Student: An exposed valine sits among acidic residues on a helix of this target, the cytochrome c oxidase copper chaperone from Euphyllophyta. How does the starting nanobody meet it?

The target sequence: MSTSQGTSSVTQAASTQESKPKKKICCACPDTKRLRDECIVEHGPEHCGKWIEAHLRCLRSEGFNV

The starting nanobody: QVQLQESGGGLVQAGGSLRLSCAASGSSSIIVIMGWYRQAPGKQRELVAAITERGTTHYANSVKGRFTISRDNAANTVYLQMNSLKPEDTAVYYCNVVLEGPDARLENYWGQGTQVTVSS

Computed backbone of the complex, before any changes:
């Protein structure tokens, strides 16, 4: 019998740790990735901050720590 | 670290053709954009053509219809087929790649440049 309940493992990751992503980052959020990349080839990265940020937000919602 | 190996430049008569190549090596990151820029003496560097991983292309107006960009994703290599060359195309041509790291940061890498000279 164990009171070695391992209580230490229970709570530490729950609230601040995002769920692990199901996909590799190269393949996640394909719609925002396409929009970012198409904007960059047409206008250059300095004019595509909106799409860059939109892709980062999508990645965060998928569990990436970006 | 990424190393870019450019080739295909040189001297050509007006109306001729050249094919530039740029192979990227030493990277485990996905190359999301590959392209070519050029800089003539006394002028600012300008975009010539760029291509996304999925194959969407963009060309400067001055080269549309004459130049074709393509890439081989398995070889991490970008090509620029330059037809109907004009003396105004004379410049140093630079390969550019944009990498996406595991933190989604985009990083640009540049080749050393290859000279293209178009004589009349």
């Amino acid at each position: 019998m164990s009171t070695s309940q391992g209580t230490s493992s229970v709570t530490q990751a729950a609230s601040t740790q995002e769920s692990k992503p199901k996909k590799k980052i190269c393949c996640a959020c394909p719609d925002t990735k396409r929009l970012r990349d198409e904007c960059i080839v047409e206008h250059g990265p300095e004019h595509c901050g909106k799409w860059i940020e939109a892709h980062l937000r999508c990645l965060r919602s998928e569990g990436f720590n970006v | 670290q990424v190393q870019l190996q450019e080739s295909g430049g040189g001297l050509v008569q007006a109306g001729g053709s050249l094919r530039l190549s740029c192979a990227a090596s030493g990277s485990s990151s996905i190359i999301v954009i590959m392209g070519w820029y050029r800089q003539a003496p006394g002028k600012q560097r300008e975009l010539v053509a760029a291509i996304t991983e999925r194959g969407t292309t963009h060309y400067a107006n001055s080269v549309k219809g004459r130049f074709t960009i393509s890439r081989d994703n398995a070889a991490n290599t970008v090509y620029l087929q330059m037809n109907s060359l004009k003396p105004e195309d004379t410049a140093v041509y630079y390969c550019n790649v944009v990498l996406e790291g595991p933190d989604a940061r985009l990083e640009n890498y540049w080749g050393q440049g290859t000279q293209v000279t178009v004589s009349s």

Tutor: Numbering each chain sequentially, that is target V41, surrounded by binder I33 in CDR1 and A50, T52 and H58 in CDR2. Binder E53 and E100 form salt bridges with target K33 and R36, respectively. However plausible, all structures and binding effects here are computed, not measured.

Student: Binder V32 grazes target K33, R36 and D37, and I51 grazes V41. In CDR3, P102 and D103 brush target I25, with D103 also near V66. Does V32H+I51F+P102W+D103I sacrifice binding strength?

Tutor: Yes, predicted strength falls sharply. H32 hydrogen-bonds to target R36 and D37, but the nanobody shifts, losing its T52 packing and the hydrogen bond from T56 to target E38. The new bonds probably cannot repay that disruption. The starting sequence remains the working design.

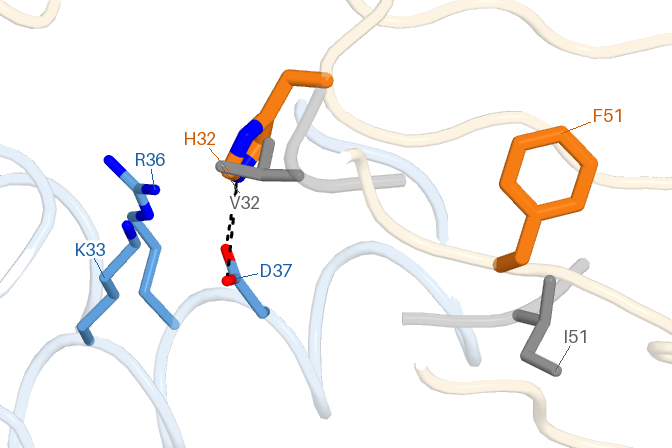
V32H+I51F near target K33, R36 and D37, with old side chains gray, new ones orange and target residues blue. These views use one predicted model apiece and draw its polar contacts as dashes; the discussion ignores those that don't recur across predictions.

Student: Binder S29 has no stable contact, while V32 lightly touches the target helix, R54 its R34, and P102 its I25. Does the S29D+V32P+R54L+P102E mutant still hold on as well as before?

Tutor: Yes, and it is predicted to hold even better. D29 forms a salt bridge with target K24 and rests on C26, while P32 and L54 lie against target K33 and R34. Removing an arginine beside another arginine may help, though no edit is isolated. All four enter the working design.

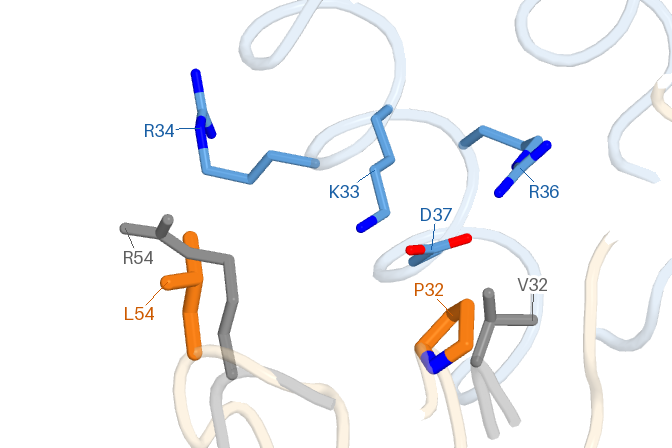
V32P+R54L with target K33, R34, R36 and D37.

Student: Binder P32 now rests on target K33, and T52 on D37 and V41. I51 skims that valine, and G101 has no steady partner. Is P32R+I51V+T52S+G101I likely to make the binder stickier?

Tutor: No, likely less sticky. R32 hydrogen-bonds to the backbone of target C26 but brings positive charge close to K33 and R36. Binder S52 hardly reaches the target, and the D29 and E53 salt bridges disappear. Repulsion and lost packing could both contribute.

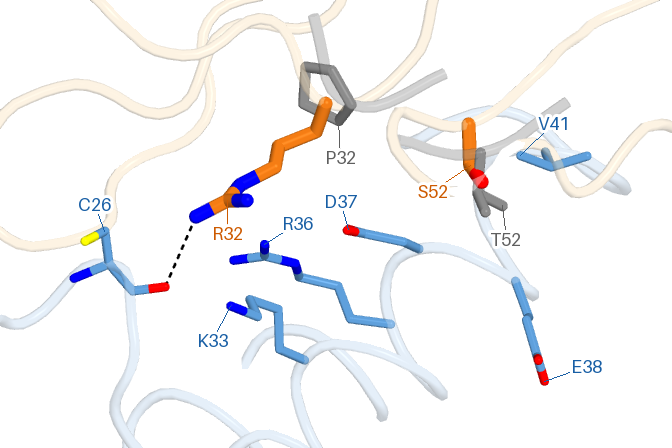
P32R+T52S with target C26, K33, R36, D37 and V41.

Student: Binder D103 only brushes target V66. Is the D103Y mutant expected to keep, gain or lose binding?

Tutor: It is likely to gain binding, and Y103 joins the working design. The tyrosine lightly touches target L56, N65 and V66. An aromatic ring may suit this partly nonpolar patch better than a carboxylate, although such faint contacts don't fully explain the gain.

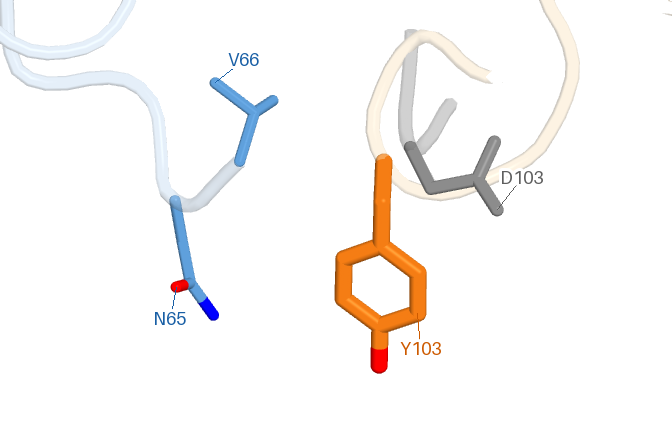
D103Y beside target N65 and V66.

Student: Binder H58 lies against target V41 and E42. Next to the lightly engaged Y103, A104 meets target V66, and L106 meets target R36 and I52. Should I prioritize H58K+Y103M+A104E+L106F when choosing binders to make?

Tutor: No, deprioritize it; predicted binding falls steeply. K58 forms a salt bridge with target E42, E104 reaches L56, and F106 adds I40 and P45. However, binder M103 disengages, and D29, P32 and E100 lose packing. The local gains seem to cost the fit elsewhere.

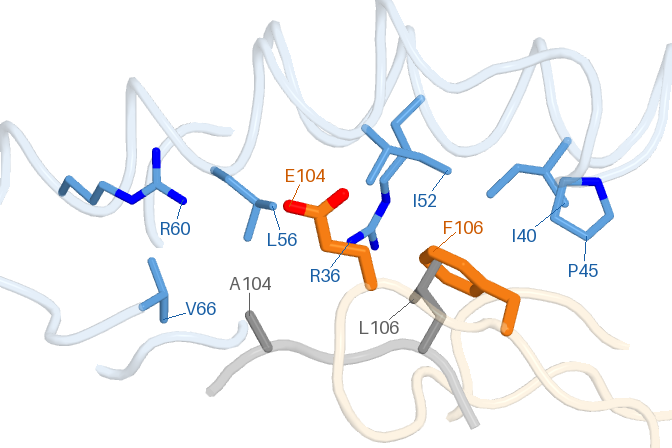
L106F+A104E with target R36, I40, P45, I52, L56 and V66.

Student: Binder I33 covers target D37, I40 and V41, and T52 shares D37 and V41. T56 hydrogen-bonds to target E38, and L106 touches target R36 and I52. Tell me whether I33Q+T52R+T56I+L106V gains or loses affinity.

Tutor: It loses a great deal of computed affinity. Q33 hydrogen-bonds to the target backbone at I40 and V41, and R52 pairs with target D37. But the binder moves, I56 makes no lasting contact, and A50 leaves target V41. Longer polar side chains may fit poorly around that valine.

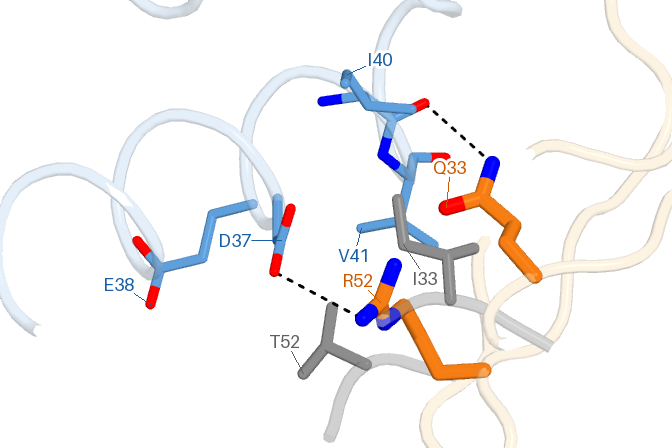
I33Q+T52R with target D37, E38, I40 and V41.

Student: Take binder T52 alone, sitting on target D37 and V41. Does T52L sacrifice binding strength?

Tutor: Yes, much of the predicted strength goes. Leucine keeps both contacts and adds target E38, but binder T56 loses its hydrogen bond and packing there, and L54 comes off target R34. The larger side chain probably displaces its CDR2 neighbours.

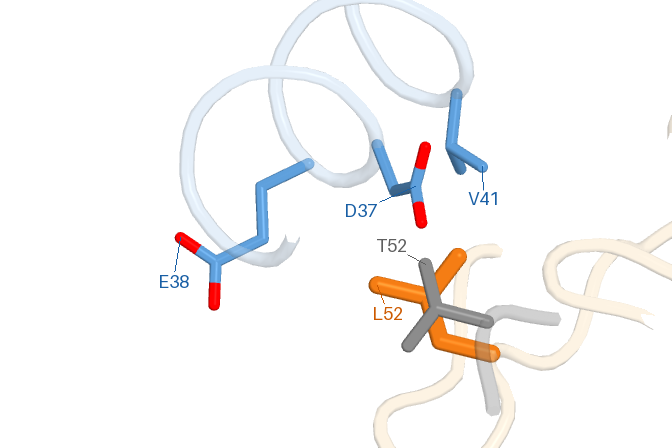
T52L with target D37, E38 and V41.

Student: Binder I51 skims target V41, E53 pairs with K33, L54 rests on R34, and L106 spans target R36 and I52. Does I51V+E53D+L54G+L106S still hold on as well as before?

Tutor: No, it is modelled to hold far less well. D53 keeps the salt bridge but sits near the like charge of target D37. Neither G54 nor S106 keeps a stable contact, so losing two leucines' worth of packing is a plausible cause too.

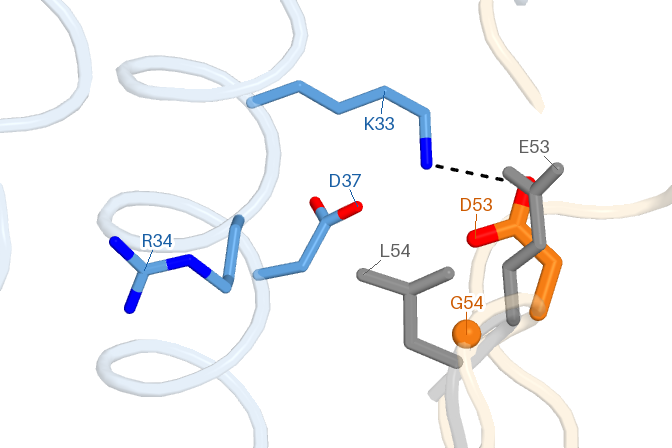
E53D+L54G with target K33, R34 and D37.

Student: Binder P32 leans on target K33. Is P32H alone likely to make the binder stickier?

Tutor: No, likely less sticky. Histidine still meets that lysine, but binder I30 replaces D29 against target C26, and E100 stops packing against target R36. Compact, rigid proline may hold CDR1 in a more suitable shape.

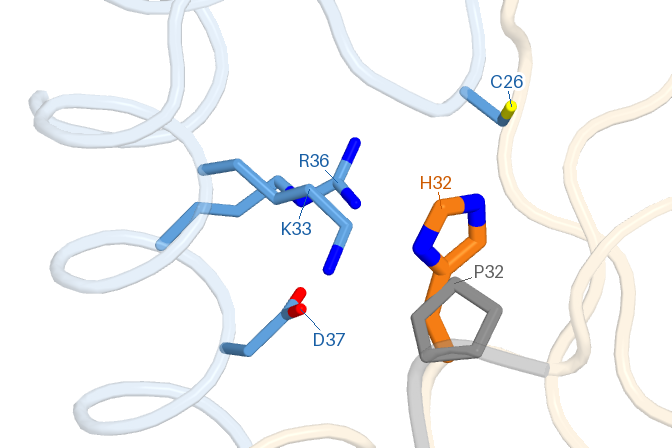
P32H with target C26, K33, R36 and D37.

Student: Binder H58 contacts target V41 and E42, Y103 and A104 sit by target V66, and L106 contacts target R36 and I52. Should I prioritize H58Y+Y103R+A104F+L106D?

Tutor: No, expected binding drops greatly. No reliable arrangement of the complex emerges, so contacts cannot explain it. Putting aspartate where leucine met a hydrophobic side chain is one possible cost.

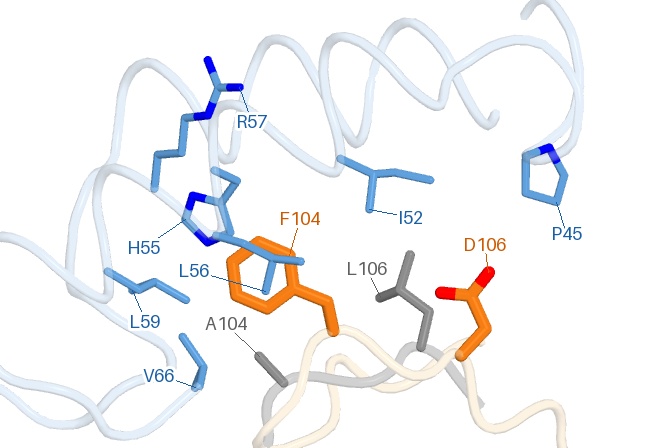
A104F+L106D laid onto the working design's pose, with target P45, I52, H55, L56, L59 and V66.

Student: In CDR2, A50 and T52 press on target V41, with T52 also on D37. I51 grazes the valine, and L54 meets target R34. Tell me whether A50Y+I51F+T52Y+L54D gains or loses affinity.

Tutor: It loses predicted affinity heavily. Its placement is too uncertain to read contacts from, but three aromatic rings may overcrowd a stretch that lies close against the helix.

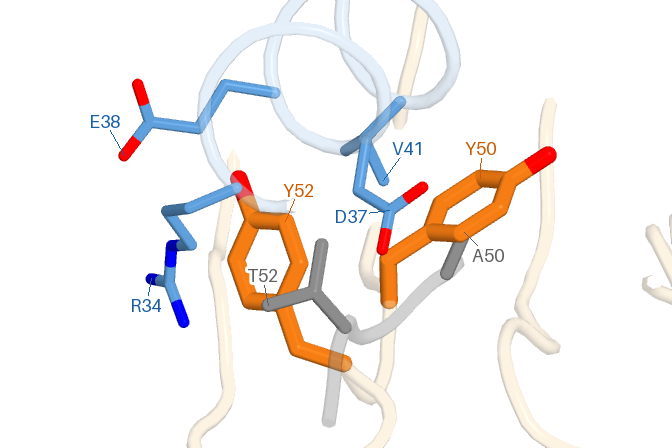
T52Y+A50Y with target R34, D37, E38 and V41.

Student: Binder S28 and N108 lack steady partners, I33 covers target D37, I40 and V41, and E53 has its salt bridge to target K33. Does S28D+I33V+E53S+N108Q sacrifice binding strength?

Tutor: No, predicted strength improves, and the working design takes all four edits. V33 keeps the same three partners, Q108 reaches target P45, and binder V98 settles on target I40. D28 and S53 make no stable contact, and P32 leaves target K33. Broader nonpolar packing may outweigh the lost salt bridge, but no single edit can take credit.

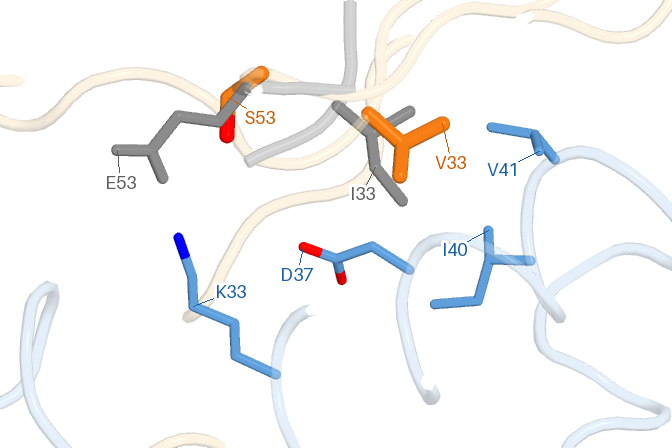
I33V+E53S with target K33, D37, I40 and V41.

Student: Binder T52 still meets target D37 and V41, and T56 rests on E38. Y103 brushes target L56, N65 and V66, and L106 lies on target R36 and I52. Does T52Y+T56H+Y103T+L106Y hold on as well as before?

Tutor: No, it is predicted to hold much less well, with no dependable binding geometry. Excess bulk at binder position 52 would agree with T52L, but there are no contacts to confirm that.

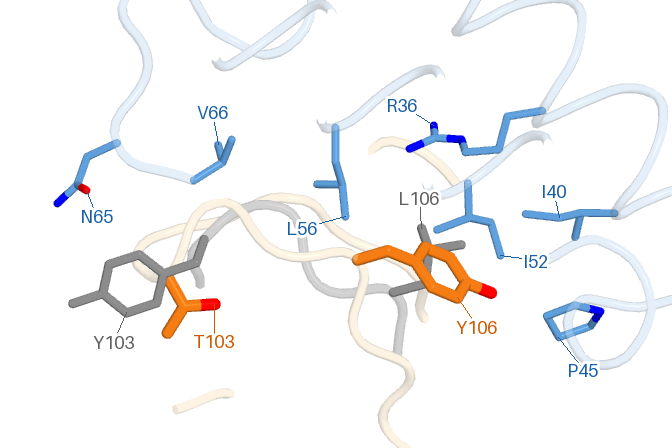
L106Y+Y103T with target R36, I40, P45, I52, L56, N65 and V66.

Student: Binder A50 touches target V41, S53 is free, T56 touches target E38, and L106 target R36 and I52. Is A50P+S53T+T56S+L106F likely to make the binder stickier?

Tutor: No, likely far less sticky. The mutant cannot be placed with confidence, so any reason is tentative. Proline might distort the strand leading into the CDR2 loop, or phenylalanine might be too bulky at 106.

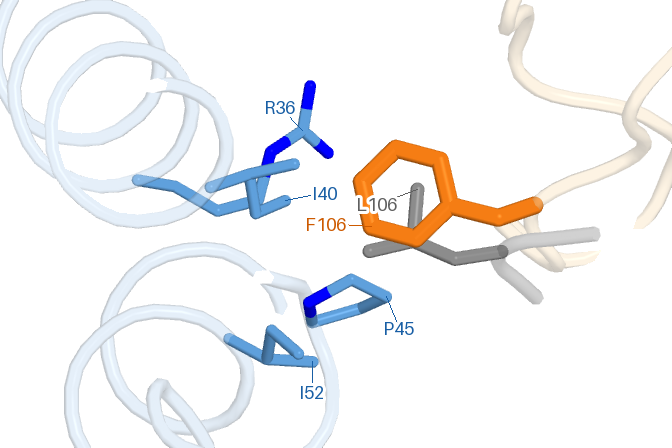
L106F with target R36, I40, P45 and I52.

Student: Binder D29 rests on target C26, and V98 on target I40. S53 has no partner, and Y103 skims target L56, N65 and V66. Is D29G+S53Y+V98L+Y103R expected to keep, gain or lose binding?

Tutor: It is likely to lose binding. R103 lies against target N65 and V66, L98 retains I40, and binder E100 gains a salt bridge to target K33. G29 and Y53 make no steady contact. Giving up the C26 contact and adding positive charge near a basic surface may outweigh the gains.

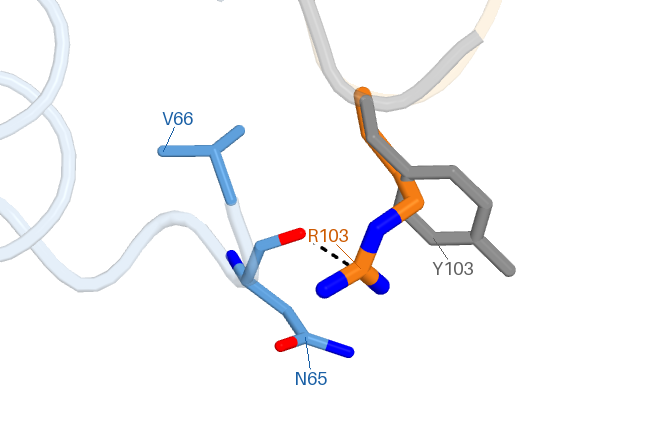
Y103R beside target N65 and V66.

Student: Binder V33 covers target D37, I40 and V41, L54 meets R34, and H58 meets V41 and E42. A104 now only grazes target I25, L56, L59 and V66. Tell me whether V33K+L54E+H58K+A104M gains or loses affinity.

Tutor: It loses modelled affinity. M104 nestles against target I25, L59 and V66, and K58 pairs with E42. Yet the binder's new K33 no longer packs against target D37, E54 scarcely reaches R34, and D29 leaves C26. Charges that look complementary seem a poor substitute for nonpolar packing here.

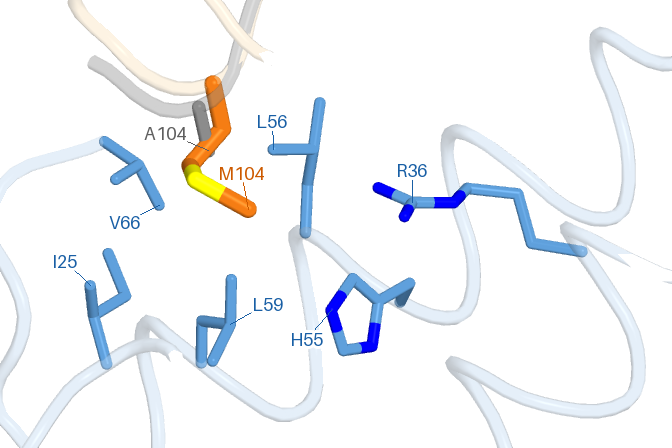
A104M with target I25, L56, L59 and V66.

Student: Which design comes out best overall?

Tutor: The working design, carrying S28D+S29D+V32P+I33V+E53S+R54L+P102E+D103Y+N108Q. It is predicted to bind far better than the start, with a confidently modelled interface.

Its sequence: QVQLQESGGGLVQAGGSLRLSCAASGSDDIIPVMGWYRQAPGKQRELVAAITSLGTTHYANSVKGRFTISRDNAANTVYLQMNSLKPEDTAVYYCNVVLEGEYARLEQYWGQGTQVTVSS

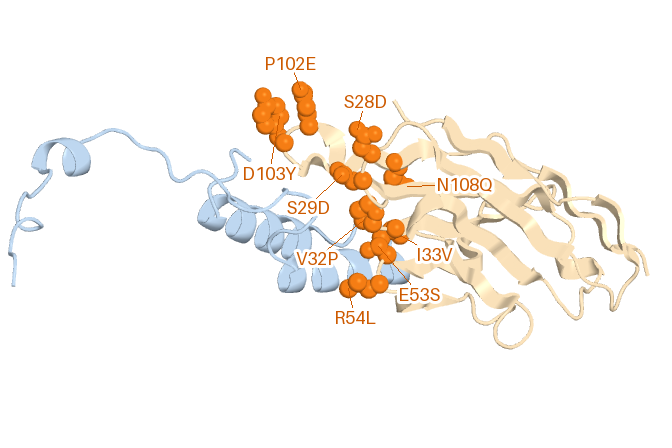
The final complex, with the target pale blue, the binder pale orange and side chains that differ from the start as orange spheres.

Student: So what does this target want from a binder?

Tutor: The predictions favor a close fit around target V41, made by compact binder residues V33, A50 and T52 together with H58. Around that core, they favor binder L54 on target R34, T56 on E38, V98 on I40, Q108 on P45 and D29 on C26. Target R36 takes a salt bridge from binder E100 and nonpolar packing from L106, which also covers target I52.

Single edits support threonine over leucine at binder position 52, proline over histidine at 32, and tyrosine over aspartate at 103. The other preferences rest on grouped edits or modelled contacts. The predictions disfavor bulky or long charged side chains at binder positions 33, 50 and 52, replacing the leucines at 54 and 106, and gaining a new salt bridge at the expense of existing packing.